Designing a minibinder against a MarR regulatory protein

The target was the regulatory protein MarR from Hallella multisaccharivorax, possibly a single domain of it.

Target sequence: MITDTCICHLHSLLRALNGIEADMQKATGLNLNEAMALCLLNGSEGDLMAGEIAEELGLTRSNTSKVIAVLEKEALIRRHVCPQDYRCQKFCITKKGKDKLEETKSKLSLPDELKEIE

Starting binder: PSLYERFKDVFEDPGGFKRIRRILRRIRRFLESFFGYSDSLKRRIEELIEIFSEFDDDDDDDDDFDDDDDLEEFRRFVERN

A model of the two together, with the target as the first chain:
Amino acid sequence: MITDTCICHLHSLLRALNGIEADMQKATGLNLNEAMALCLLNGSEGDLMAGEIAEELGLTRSNTSKVIAVLEKEALIRRHVCPQDYRCQKFCITKKGKDKLEETKSKLSLPDELKEIE
Amino acid sequence: PSLYERFKDVFEDPGGFKRIRRILRRIRRFLESFFGYSDSLKRRIEELIEIFSEFDDDDDDDDDFDDDDDLEEFRRFVERN
């Protein structure tokens, strides 16, 4: 059953997310999906294809393409053509991307609203 | 008016609860990626996902839906309220 408490918690989560994204945008110029993609690539043992990025982040193919385009334009990630198939492309984080991610993480903190939900 | 009444108007459409679940999964994924969070917070988010799933059988996302539009709609709602 959906109660006022459920809606209150959902509202608090959305407010927290909006606040975090606003702080992140101001600090780095990245949105949530872009920051998540950098974090994924930074933690990955190998390079990932666009489909793997989409699957791991739970994003549509279209949205993943938009995310990759932004990160590549900013030189935060780099593209490689697979040796066996020129249409196969993999991505990895660059040094600039790692520096940006570290800067982003150092400027963000868990909002107090989320502590009340626990 | 109560917060529920304001929120209900935005998501009265047949697919509204599906959108709410999708957004909750994105929040969970983001928090896991950037902050790590307690088992209590994770459990609370999963409980909310389950509550909103009681009204709809289908959790699969279609490529026809644009994730950015759903999130932007929620952002505007939160900014107004």

All structures and binding outcomes here were computed predictions, and none was measured.

1. The first candidate changed the binder's aspartate 67 to valine. Asp67, in helix 4, had only grazed the target's Gly58, Leu59, Thr60 and Asn63. The candidate was predicted to bind about as well as the starting design, which remained the reference, the design to beat. Valine brushed Leu59 and Asn63, and neither side chain seemed to reach far enough for its chemistry to matter.

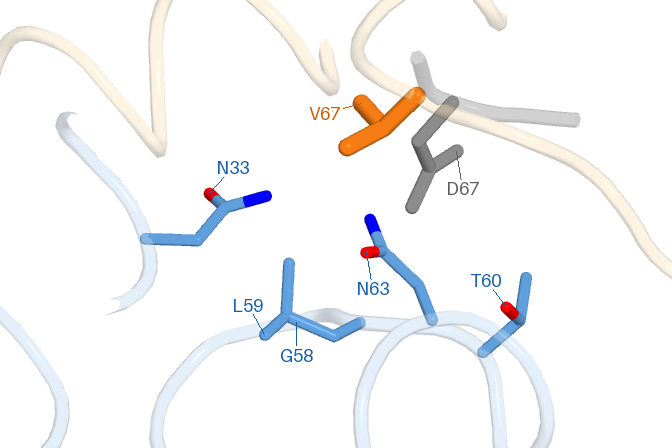
Aspartate 67 to valine near the target's Gly58, Leu59, Thr60 and Asn63, with the old side chain in gray, the new one in orange and target residues in blue. Each close-up shows one of several predicted models, with close polar atoms joined by dashes; only those that persist from model to model count as bonds in the text.

2. Two binder mutations came together: phenylalanine 65 to asparagine and arginine 75 to glutamine. Phe65, in a loop, had skimmed the target's Thr60, while Arg75 in helix 4 had rested on Asn18 and formed a salt bridge with Glu21. Predicted binding was essentially unchanged, and the reference stayed. Asn65 found no lasting contact, but Gln75 hydrogen-bonded to the target's Asn18 and Glu21, which may have made up for the lost charge pair.

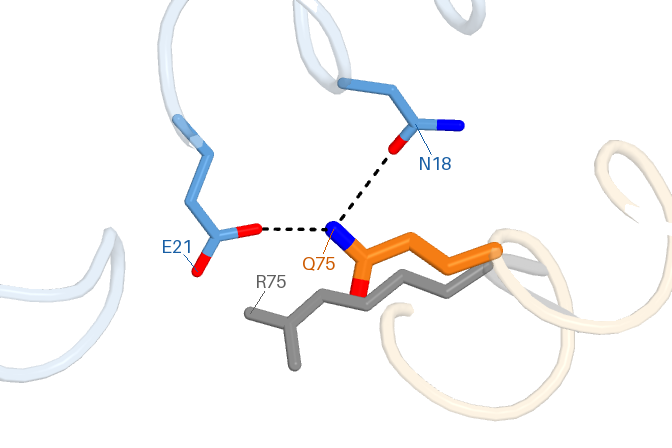
Arginine 75 to glutamine beside the target's Asn18 and Glu21, with the old binder laid onto the new pose.

3. The binder's valine 78, which lay in helix 4 against the target's Leu14 and Arg15, was changed to leucine. This made no real difference to predicted binding and was not kept. Leucine met the same residues, so its extra carbon apparently bought little in this setting.

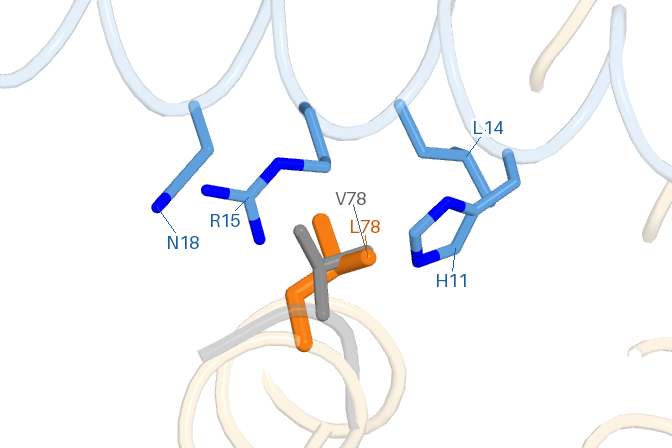
Valine 78 to leucine among the target's His11, Leu14, Arg15 and Asn18.

4. Next came phenylalanine 30 to histidine, in the binder's helix 2. Phe30 had nestled among the target's Leu17, Ile20, Leu32 and Met36. The candidate was predicted to bind far worse and was dropped. It could not be placed reliably on the target, so its contacts were unknown. Histidine is smaller and more polar than phenylalanine, and this greasy pocket probably offered its ring nitrogens nothing in return for leaving water.

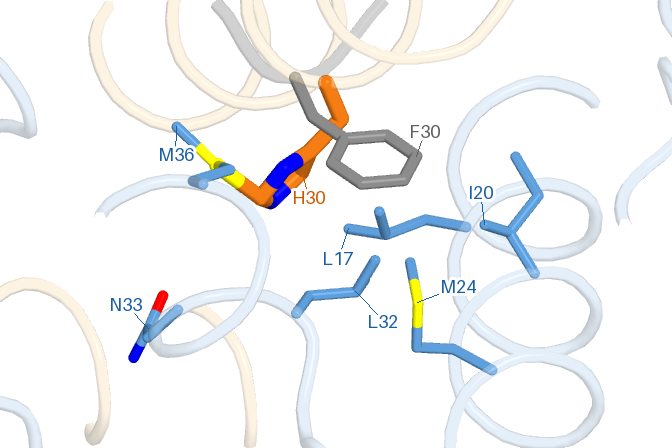
Phenylalanine 30 to histidine, with the target's Leu17, Ile20, Met24, Leu32, Asn33 and Met36.

5. In the binder's helix 3, serine 40 went to asparagine and leucine 41 to phenylalanine. Ser40 had been at the fringe of the target's Glu118, and Leu41 had pressed against Leu114, Ile117 and Glu118. The pair was predicted to bind worse, so the reference stood. No trustworthy pose emerged. A rigid ring may have crowded the space that leucine filled, though the two mutations were not separated.

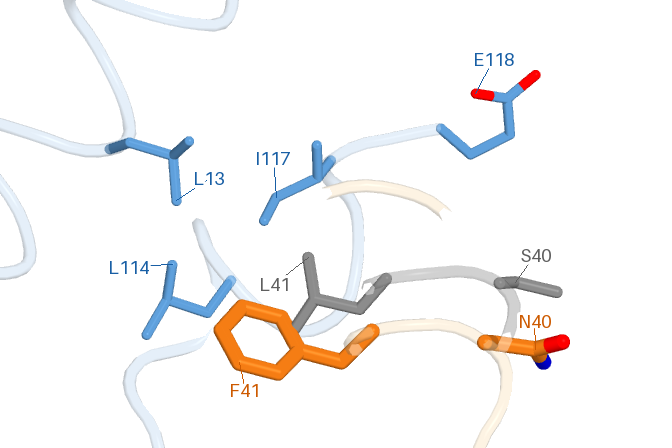
Serine 40 to asparagine and leucine 41 to phenylalanine near the target's Leu13, Leu114, Ile117 and Glu118.

6. This candidate combined the binder's phenylalanine 35 to aspartate with phenylalanine 65 to leucine. Phe35, in helix 2, had covered the target's Ile20, Leu108, Ser109 and Leu110, whereas Phe65 had hardly reached Thr60. It too was predicted to bind worse and was set aside, its position on the target uncertain. Putting a charge into a hydrophobic patch was the likelier cause, since position 65 had already given up its ring in candidate 2 without evident harm.

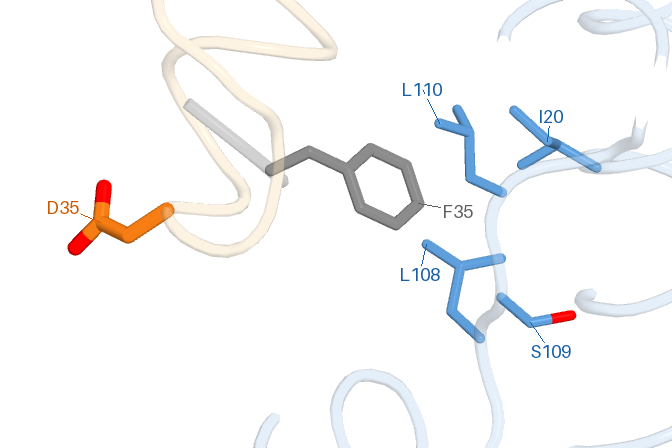
Phenylalanine 35 to aspartate by the target's Ile20, Leu108, Ser109 and Leu110.

7. Aspartate 68 to glutamate lengthened a side chain in the binder's helix 4 that had hydrogen-bonded to the target's Asn63. The prediction for binding stayed level, and the mutation was not adopted. Glu68 bonded to the target's Asn33 instead, which looked like an even trade of one asparagine for another.

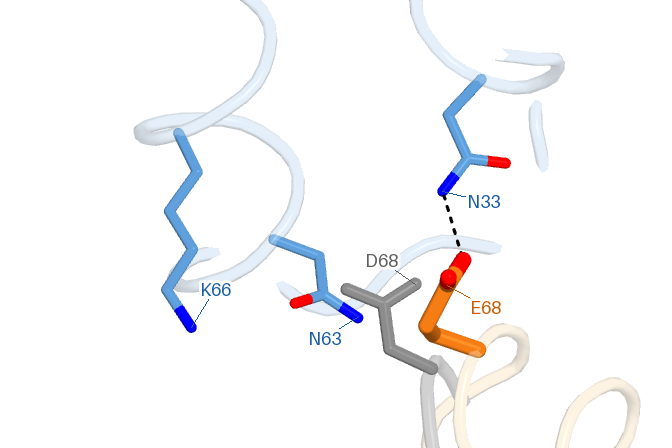
Aspartate 68 to glutamate near the target's Asn33, Asn63 and Lys66.

8. The binder's serine 38 became glutamate, and its arginine 75 became alanine. Ser38, in the loop after helix 2, had hydrogen-bonded to the target's Glu118, and Arg75 had engaged Asn18 and Glu21. The result was predicted to bind worse and was discarded. With no dependable pose, either mutation could have been responsible: Glu38 might have repelled the target's Glu118, and alanine could not offer the hydrogen bonds that glutamine had made at position 75.

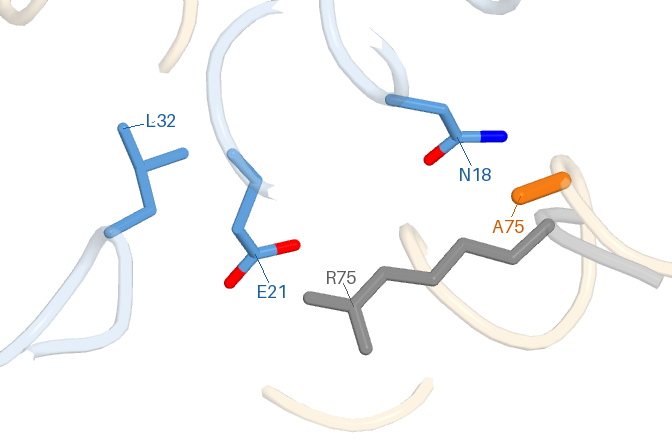
Arginine 75 to alanine, with the target's Asn18, Glu21 and Leu32.

9. In the binder's helix 1, phenylalanine 7 was changed to tyrosine. Its ring had lain across the target's Ile7, Leu10 and Leu14. This candidate was predicted to bind better and became the reference. Tyr7 kept those contacts and added both packing and a hydrogen bond with the target's His11. The gain plausibly came from leaving the ring on its hydrophobic bed while giving the new hydroxyl a polar partner at the edge.

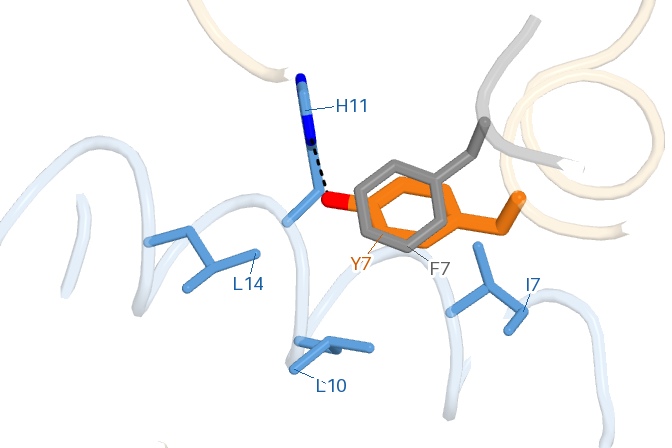
Phenylalanine 7 to tyrosine against the target's Ile7, Leu10, His11 and Leu14.

10. With Tyr7 in place, the binder's tyrosine 4 went to alanine and arginine 75 to tyrosine. In the reference, Tyr4 of helix 1 had leaned on the target's Ile7, and Arg75 on Asn18. The candidate was predicted to bind about equally well and was not carried forward. Ala4 only grazed the target's Asp4 and Ile7, while Tyr75 settled on Leu17. Either both positions were tolerant, or a loss at one offset a gain at the other.

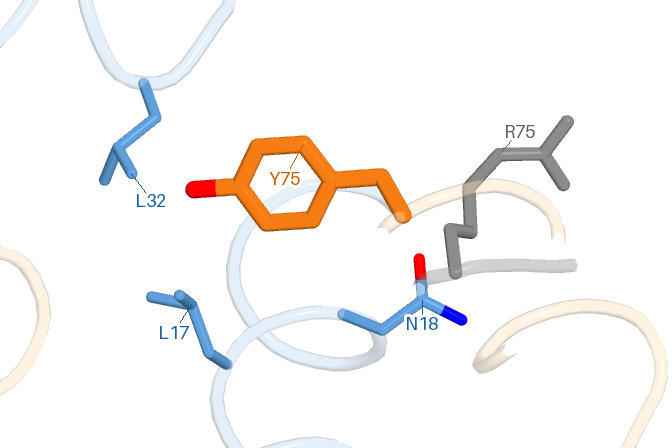
Arginine 75 to tyrosine near the target's Leu17, Asn18 and Leu32.

11. Phenylalanine 55, in the binder's loop after helix 3, had rested on the target's Ile2 and was changed to methionine. Predicted binding held steady, leaving the reference as it was. Met55 also reached Ile2, suggesting that a long nonpolar side chain could do this job without a ring.

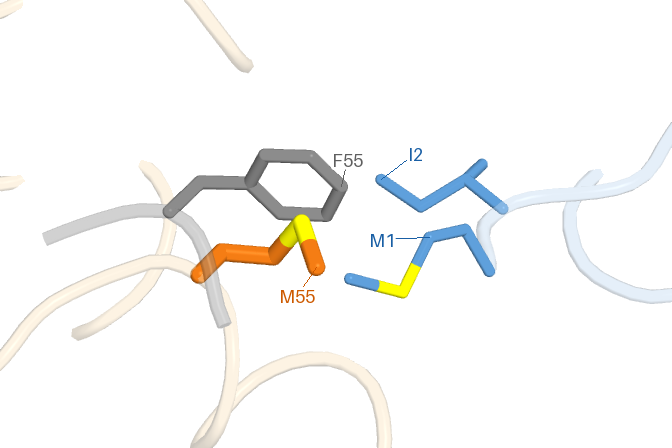
Phenylalanine 55 to methionine beside the target's Met1 and Ile2.

12. The binder's leucine 41 to methionine was paired with phenylalanine 55 to valine. Leu41 had sat against the target's Leu114 and Ile117, and Phe55 against Ile2. This combination was predicted to bind far worse and was rejected. Met41 kept Leu114 but exchanged Ile117 for Leu110, and Val55 had no stable hold on the target. Valine was probably too short to reach Ile2, although the shifted packing at position 41 may have shared the blame.

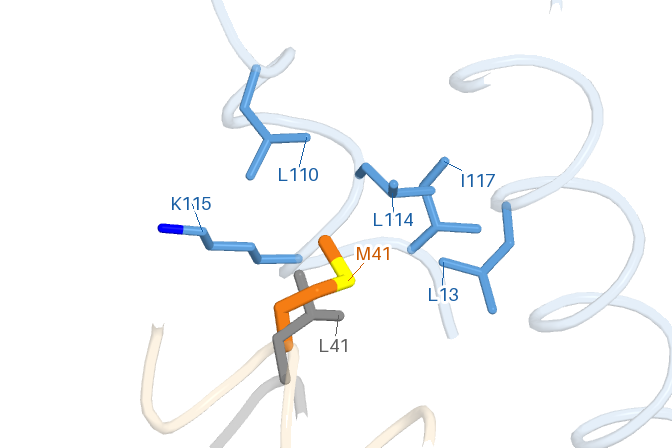
Leucine 41 to methionine among the target's Leu13, Leu110, Leu114, Lys115 and Ile117.

13. Arginine 26 to tyrosine altered a residue in the binder's helix 2 that had hydrogen-bonded to the target's Asn33. The candidate was predicted to bind better and took over as the reference. Tyr26 preserved a hydrogen bond to Asn33 and also packed against the target's Leu17, Leu32, Asn33, Met36 and Leu59. Its ring seemed to use a hydrophobic surface that arginine had left idle, evidently outweighing the loss of hydrogen bonds from the binder's Asp66 and Asp68 to the target's Asn63.

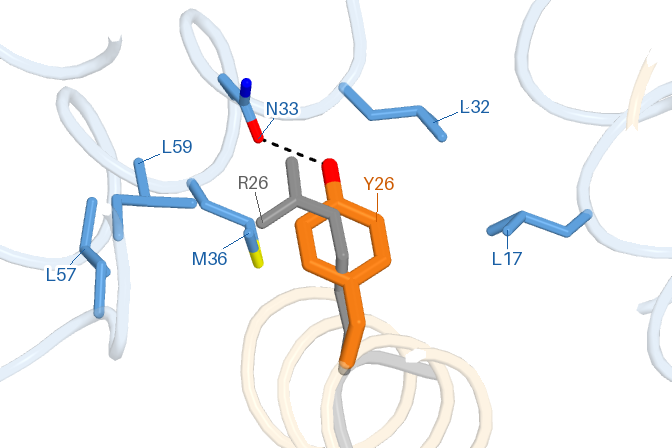
Arginine 26 to tyrosine, with the target's Leu17, Leu32, Asn33, Met36, Leu57 and Leu59.

14. The binder's phenylalanine 55, by now touching both Met1 and Ile2 of the target, was changed to threonine. It was predicted to bind worse, and Phe55 was retained. Like valine, threonine made no persistent contact. As a lone mutation, it supported the idea that this position needed nonpolar reach, which phenylalanine and methionine had and the short, branched side chains lacked.

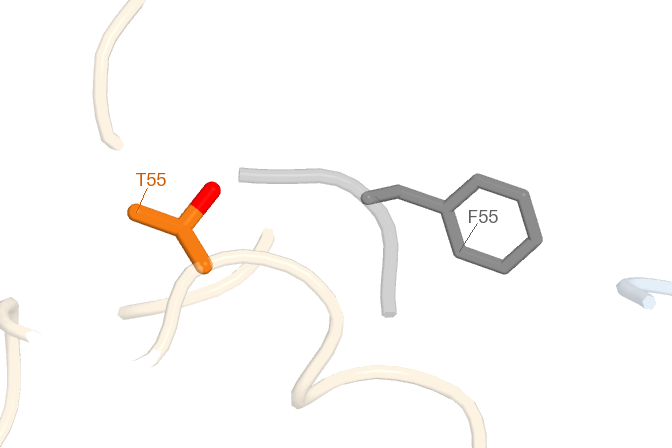
Phenylalanine 55 to threonine, with the old binder laid onto the new pose and no target residue near enough to draw.

15. Valine 78 to leucine was tried again, now in a binder carrying Tyr7 and Tyr26. Here Val78 had touched the target's Leu14, Arg15 and Asn18. This time the candidate was predicted to bind better, and it became the reference. Leu78 packed on the target's His11, Leu14 and Arg15, and elsewhere the binder's Asp67 gained a hydrogen bond to Asn33. The tyrosines may have adjusted the fit so that a longer side chain paid off, but the contacts did not clearly explain the difference from candidate 3.

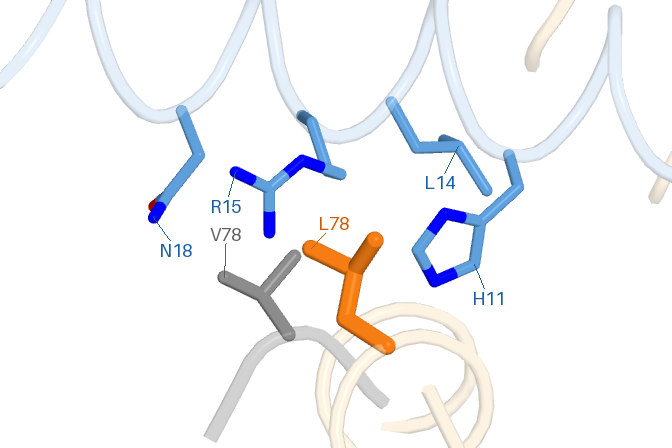
Valine 78 to leucine in the binder carrying Tyr7 and Tyr26, near the target's His11, Leu14, Arg15 and Asn18.

16. The binder's serine 40 went to arginine, together with aspartate 67 to isoleucine. Ser40 had only brushed the target's Glu118, while Asp67 had hydrogen-bonded to Asn33 and, through backbone, to Asn63. The pair was predicted to bind better, and both mutations entered the reference. Arg40 lay against Glu118, where its positive charge could have helped, although no salt bridge appeared. Ile67 made only glancing contacts, but the neighboring Asp66 and Asp68 picked up hydrogen bonds to the target's Asn63 and Asn33, respectively. Neither mutation could be credited alone.

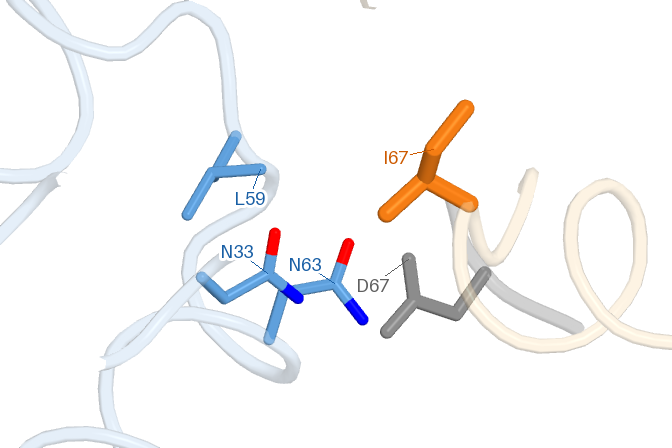
Aspartate 67 to isoleucine near the target's Asn33, Leu59 and Asn63.

17. Aspartate 68 to glutamate returned, with the binder's Asp68 now hydrogen-bonded to the target's Asn33. Binding was predicted to be much the same, so aspartate stayed. Glu68 merely skirted the target's Asn33, Asn63 and Lys66, suggesting that the lost bond had contributed little.

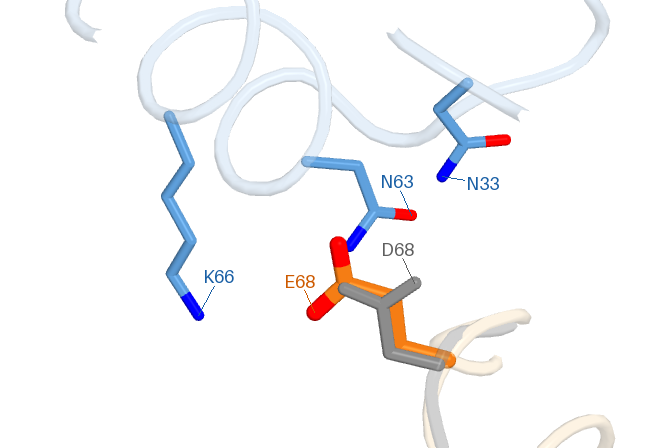
Aspartate 68 to glutamate in the binder carrying Ile67, beside the target's Asn33, Asn63 and Lys66.

The best design was candidate 16, which had a confidently modelled interface and was predicted to bind far better than the start. It carried phenylalanine 7 to tyrosine, arginine 26 to tyrosine, serine 40 to arginine, aspartate 67 to isoleucine and valine 78 to leucine.

Final binder: PSLYERYKDVFEDPGGFKRIRRILRYIRRFLESFFGYSDRLKRRIEELIEIFSEFDDDDDDDDDFDIDDDLEEFRRFLERN

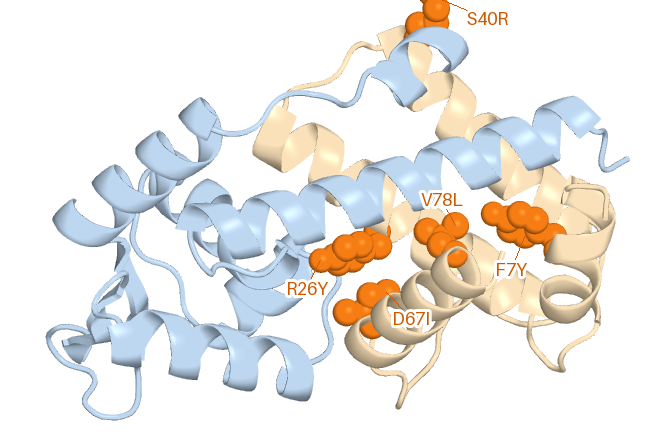
The whole final complex, with the target in pale blue, the binder in pale orange and side chains that differ from the start as orange spheres.

For this target, the predictions favored broad hydrophobic coverage with polar partners at the edges. The binder's Phe30 filled the pocket formed by the target's Ile20, Met24, Leu32 and Met36, and the clearest warning was against making it smaller and polar. Beside it, Phe35 covered the target's Ile20, Leu108 and Leu110, and Phe34, never varied, lay on Ala35, Cys39 and their neighbors. Tyrosine was favored at binder positions 7 and 26, where a ring could cover the target's leucines while also hydrogen-bonding to its His11 or Asn33. Position 55 called for a long nonpolar side chain to reach the target's Ile2, and leucine at 78, over the target's Leu14 and Arg15, helped only once both tyrosines were present.

On evidence from paired mutations alone, the predictions also favored keeping the binder's Leu41 and combining Arg40, by the target's Glu118, with Ile67. Similar evidence argued against aspartate at binder position 35 and against glutamate at 38 paired with alanine at 75. Binder positions 65 and 68 looked forgiving, and 75 appeared to accept glutamine or tyrosine, so these seemed safer places to vary than the hydrophobic center.